A nanobody against ribosomal protein eL30

The surface covered by this nanobody lies on eL30, a large ribosomal subunit protein from Nitrososphaerota. It takes in one face of a helix, the loop and strand that follow, and a stretch near the C-terminus. All structures and outcomes described here are model predictions, not experimental results.

Target sequence: MNIRKELEVISRTGKVTLGFRQSYLSLLNGKSKLVLLAKNCPSNIEKRIYMASKMVGVPIIKTELSSNEIGYILGKPFRVSTLTVLDPGSSNILEEVAPEVE

Starting nanobody: QVQLVESGGGLVQAGGSLRLSCAASGSIGPGNRMGWYRQAPGKQRELVAAISTFGITDYADSVKGRFTISRDNAKNTVYLQMNSLKPGDTAVYYCNLVQYKDFKTYFYWGQGTQVTVSS

Numbering is sequential along each chain, without an antibody scheme. The starting nanobody, initially the best design so far, laid CDR3 across this surface, with CDR1 and CDR2 near the end of the helix.

In simulations of the complex, the S52N+K104Q mutant was predicted to bind far less favorably than the starting design. In CDR2, S52 had hydrogen-bonded to the backbone of target M55, while CDR3's K104 only grazed target Y50. The mutant had no reliable pose, leaving the cause unclear.

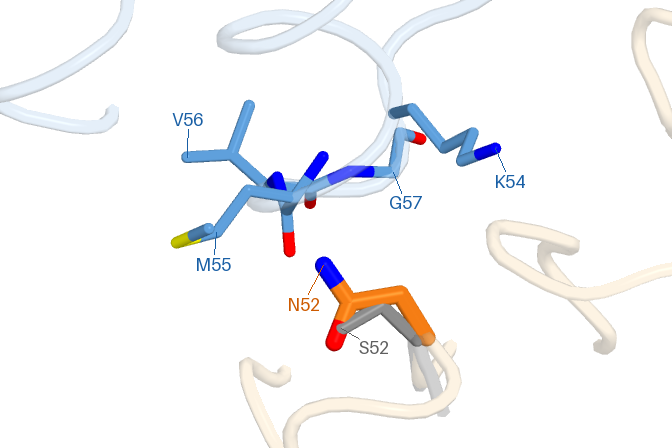
S52N overlaid on the earlier pose near target K54 to G57, with the old side chain gray, the new one orange and target residues blue. Each close-up shows one of several predicted models, with close polar atoms joined by dashes; a bond that most other predictions lack is treated as absent in the text.

With S52G+D58E, predicted affinity fell sharply. Glycine removed the hydroxyl at 52, and glutamate lengthened a CDR2 side chain that had formed a salt bridge with target K33. Either might have mattered, but no dependable complex emerged.

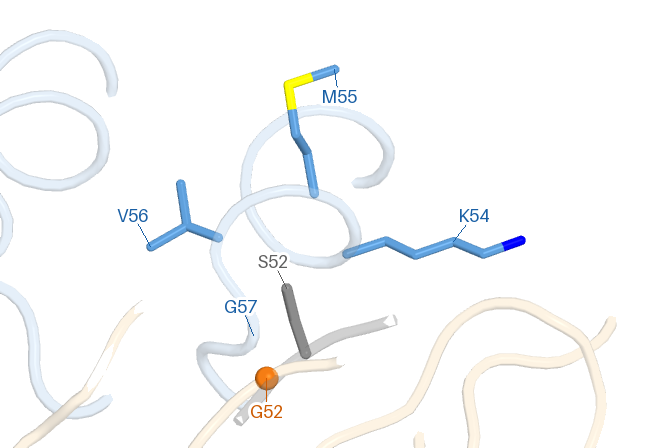
S52G beside target K54, M55, V56 and G57.

Scoring F103Y+F107I suggested much poorer binding. These CDR3 rings had rested against the target, F103 on helix residues E46, K47 and Y50, and F107 on P59 and V97. One gained a hydroxyl and the other became a branched chain, but the uncertain pose could not separate their effects.

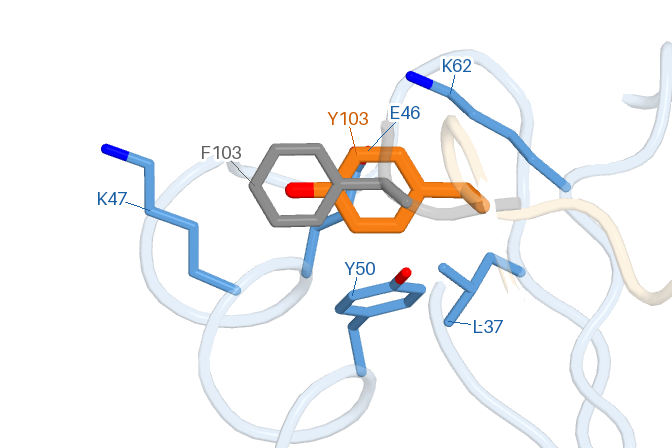
F103Y with target E46, K47 and Y50.

The T53S+F107S mutant was computed to bind far less favorably. CDR2's T53 had no stable contact, whereas serine at 107 gave up the ring against target P59 and V97. Losing that cover may have hurt in this setting, though the mutant could not be placed reliably.

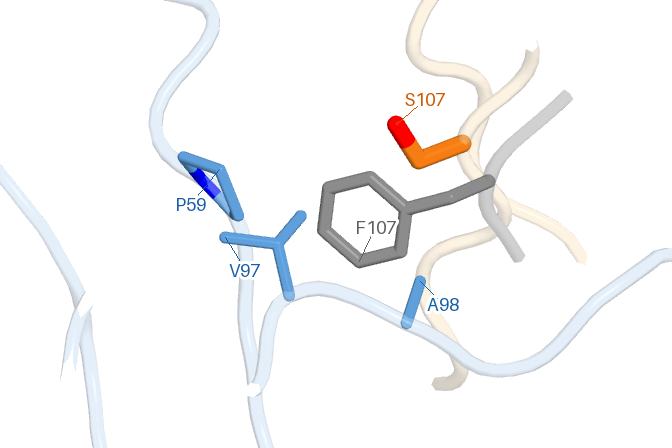
F107S near target P59, V97 and A98.

With Y100R+F107W, expected affinity dropped steeply. CDR3's Y100 had nestled among target Y50, S53, K54, G57, V58 and I60, hydrogen-bonding to the backbones of S53 and V58. Arginine brought positive charge near target K54 and tryptophan added bulk, both possible liabilities, but no trustworthy pose resulted.

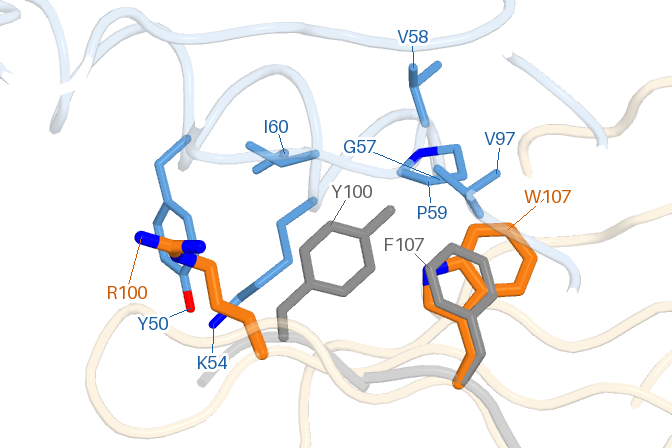
Y100R+F107W overlaid on the earlier pose, with target Y50, K54, P59 and V97.

Scoring Y100S+D102N pointed to much weaker predicted binding. Serine was probably too small and polar to fill the tyrosine's place, while asparagine removed a CDR3 charge at the fringe of target Y50. The modelled arrangement was too uncertain to confirm either effect.

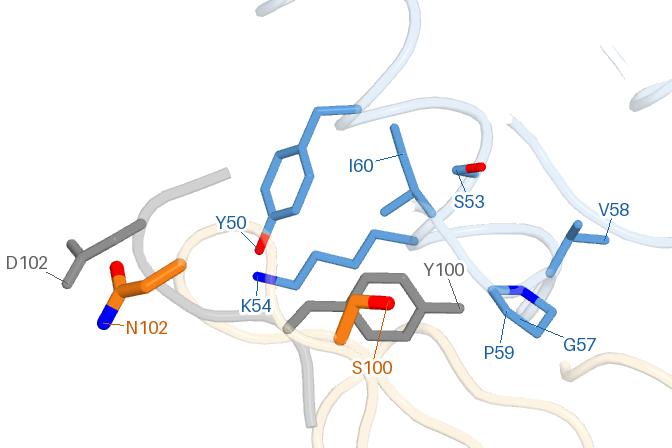
Y100S+D102N near target Y50, S53, K54 and I60.

In simulations, S52G+D102E was predicted to bind far less favorably than the best design so far, again without a settled pose. D102 had hardly met the target, and both mutants with glycine at 52 had fared badly. This cast suspicion on the glycine, although it was never tested alone.

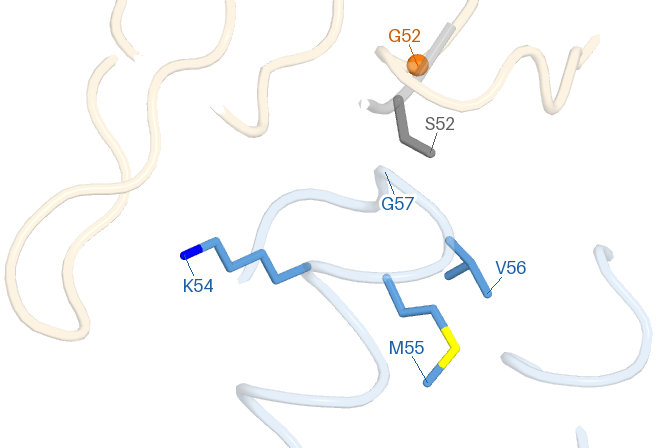
S52G next to target M55 and V56.

With R33S+S52E, computed affinity fell a long way. CDR1's R33 had lain against target G57 and hydrogen-bonded to its backbone, a reach that serine would struggle to match. Glutamate put a charge where S52 had met the target backbone. No credible pose emerged.

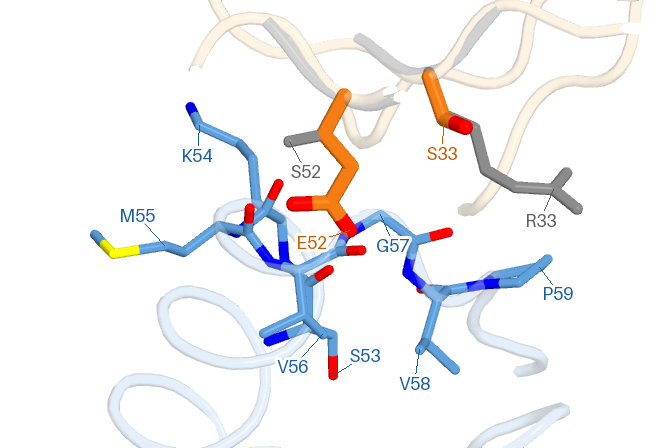
R33S+S52E overlaid on the earlier pose beside target M55, G57 and V58.

Scoring S52N+Y100V suggested roughly unchanged binding. The pose shifted: N52 only brushed target V56, and V100 kept nonpolar contact with target Y50, K54 and I60 without the tyrosine's hydrogen bonds. Binder R33 and K101 lost hydrogen bonds and I56 lost its packing, but V98 reached target P59 and D102 bonded to target Y50, perhaps compensating. The starting design remained the best so far.

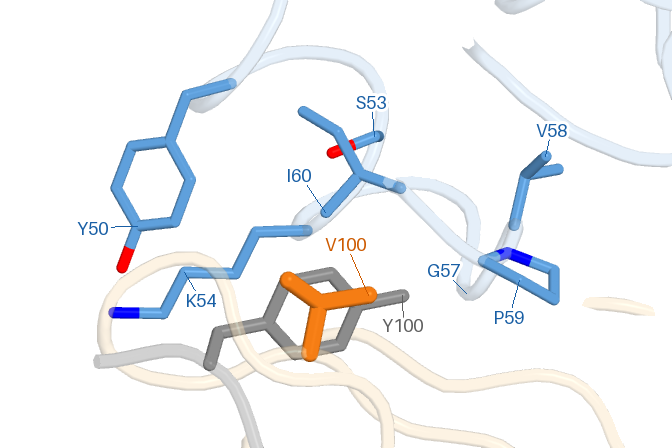
Y100V among target Y50, K54 and I60.

The S52Y+D58Q mutant was expected from simulations to bind much less favorably. Tyrosine may have crowded the end of the target helix, and neutral glutamine could not preserve the salt bridge to target K33. Without a firm pose, both explanations remained conjecture.

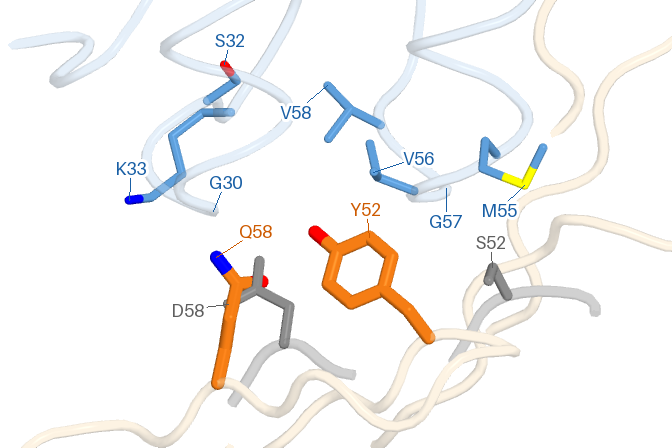
S52Y+D58Q near target K33, M55 and V56.

With Y100S+F103H, predicted affinity declined greatly. Both replacements put smaller, more polar groups where aromatic rings had flanked target Y50. Lost nonpolar packing was a plausible cause, though the complex could not be modelled with confidence.

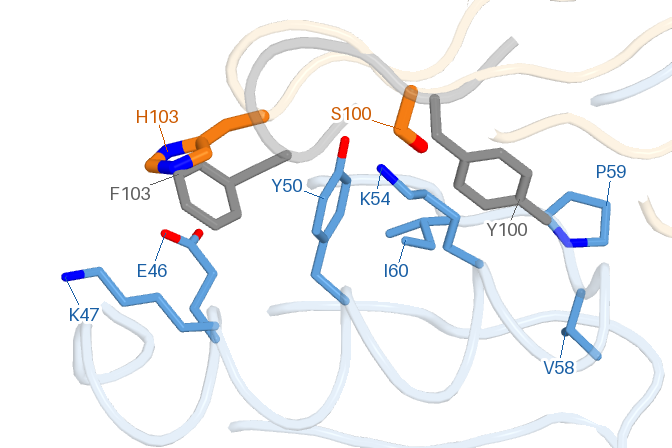
Y100S+F103H overlaid on the earlier pose, with target E46, K47, Y50 and K54.

Scoring I56V+V98L suggested better binding. In CDR2, the shorter valine kept the isoleucine's contact with the target's own V56. At the base of CDR3, V98 had lacked a lasting contact, but the longer leucine reached target P59. That added nonpolar packing may explain the gain, although the replacements were not separated. Both were carried forward in the new best design so far.

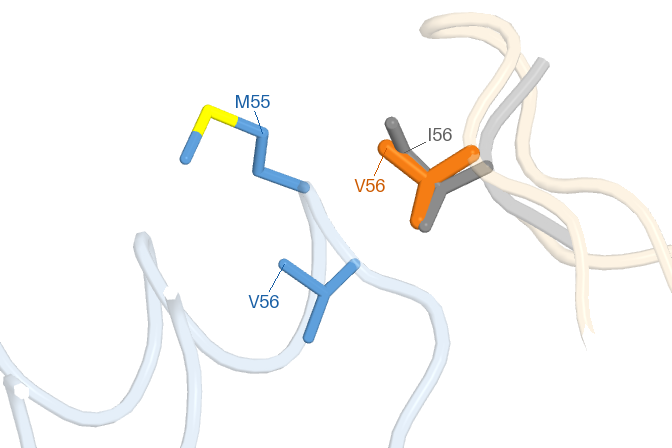
I56V beside target M55 and V56.

In simulations, S52M+Y100F was predicted to bind far less favorably than that design. M52 lay against target G57 in place of the serine's bond to M55. F100 stayed at the tyrosine's site but had no hydroxyl for the backbones of target S53 and V58. Binder F54 and V56 also lost their packing, and F103 left target E46. Since valine at 100 had been tolerated, the missing hydroxyl was probably not the whole explanation.

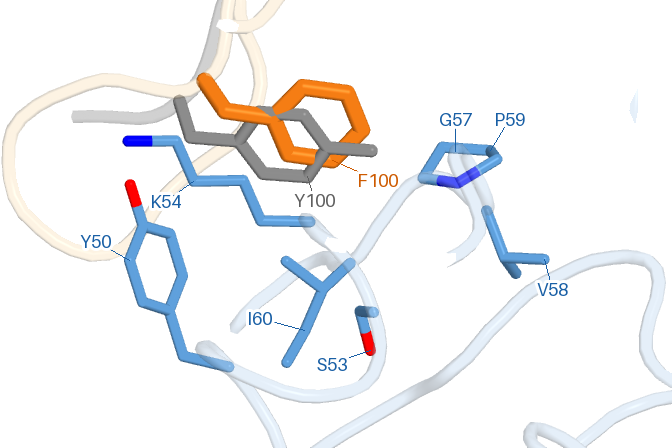
Y100F among target Y50, S53, K54 and V58.

With T105F+F107A, modelled affinity fell markedly. CDR3's T105 had sat against target P59 and I60, hydrogen-bonding to the I60 backbone. Phenylalanine could not supply that side-chain bond, and alanine offered little to cover target P59, V97 and A98. No reliable pose was available to check this reading.

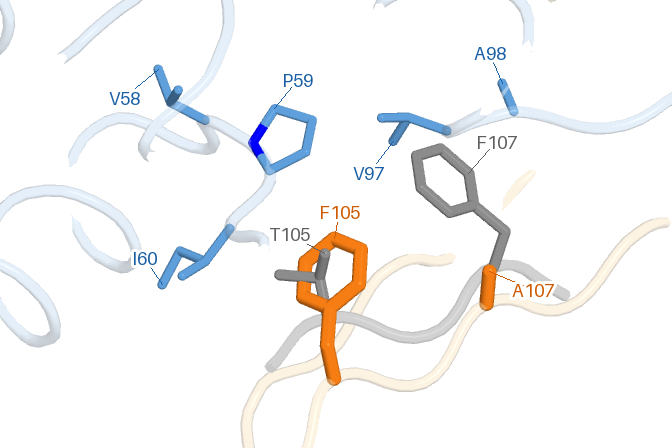
T105F+F107A overlaid on the earlier pose near target P59, I60, V97 and A98.

Scoring G31D+F107L indicated better predicted binding. In CDR1, G31 had merely skimmed target K54, whereas aspartate lay against it and formed a salt bridge. L107 gave up target P59 but kept V97 and made a backbone-to-backbone hydrogen bond with A98. Binder Y106 and Y108 now met target P99, and K101 paired with target E100. These gains apparently outweighed the loss of the S52 bond, binder V56's packing and Y100's backbone bond to target Y50. Both replacements joined the best design so far.

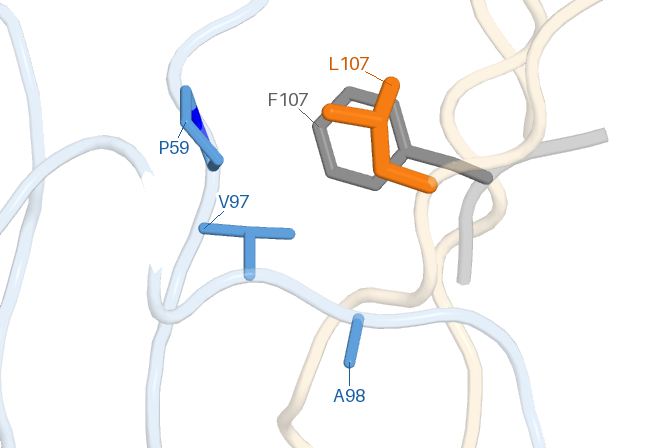
F107L with target P59, V97 and A98.

In simulations, the K104Q+T105S mutant was predicted to bind more favorably than the best design so far. K104 had rested against target K62, while glutamine only lightly touched that area. S105 lost contact with target P59 but kept the threonine's packing and hydrogen bonds at I60. Relief of repulsion between the lysines may have helped here, though K104Q had also been part of the poorly performing first mutant. Both replacements were kept.

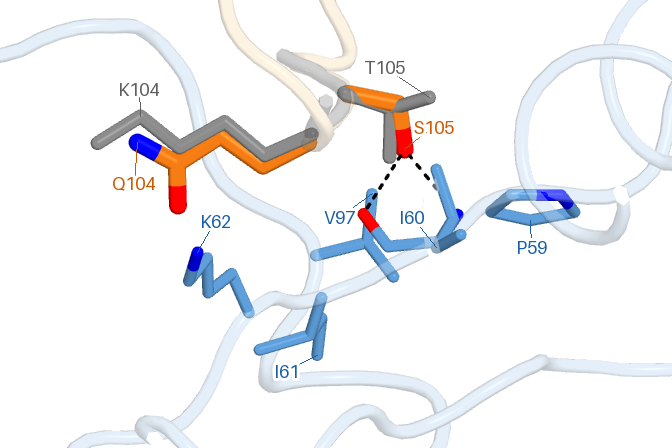
K104Q+T105S beside target P59, I60, I61 and K62.

With S52N+L107S, predicted affinity stayed about where it was. S52 had by now no stable contact, while N52 hydrogen-bonded to the backbones of target K54 and M55, and binder R33 regained its bond to target G57. S107 retained leucine's contact with target V97 and the backbone bond to A98, suggesting that a large side chain was not essential in this setting. The extra bonds brought no clear gain, and neither replacement was kept.

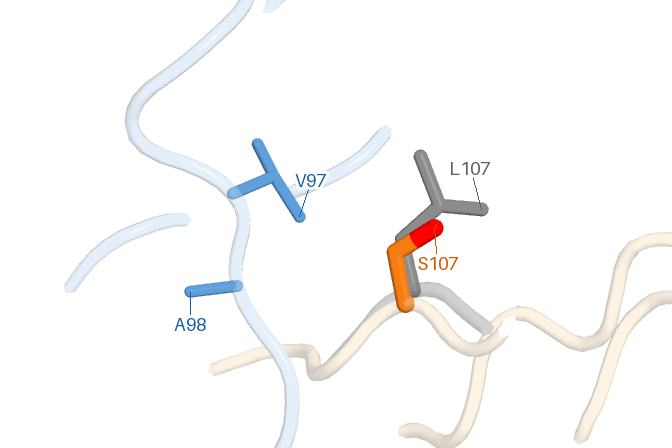
L107S next to target V97 and A98.

The best design overall carried G31D+I56V+V98L+K104Q+T105S+F107L. It was predicted to bind far better than the start, with a confidently modelled interface.

Final nanobody: QVQLVESGGGLVQAGGSLRLSCAASGSIGPDNRMGWYRQAPGKQRELVAAISTFGVTDYADSVKGRFTISRDNAKNTVYLQMNSLKPGDTAVYYCNLLQYKDFQSYLYWGQGTQVTVSS

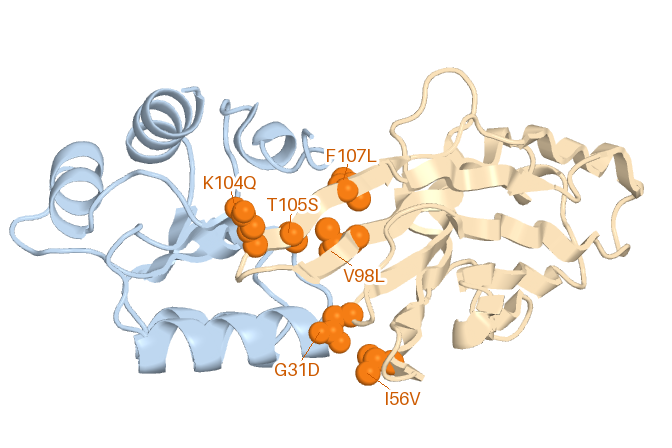
The final complex, with the target pale blue, the binder pale orange and side chains that differ from the start as orange spheres.

For this target, the predictions favor a CDR3 that combines nonpolar packing with hydrogen bonds to exposed backbone. At the helix, they favor tyrosine at binder position 100, reaching the backbones of target S53 and V58, with phenylalanine at 103 against target E46, K47 and Y50. They also favor leucine at 98 over target P59, a small hydroxyl side chain at 105 beside target I60, and neutral glutamine at 104 near target K62. Binder 106 to 108 follow the target's C-terminal stretch, where leucine or serine at 107 supported a backbone bond to A98. Complementary charges flank this core, with binder D31 facing target K54 and binder K101 facing target E100.

The predictions argue against serine, arginine or phenylalanine at 100, a bulky ring at 105, more polar rings at 103, and glycine or large side chains at 52, where serine and asparagine were tolerated. Every replacement was tested in a pair, so these preferences remain inferences.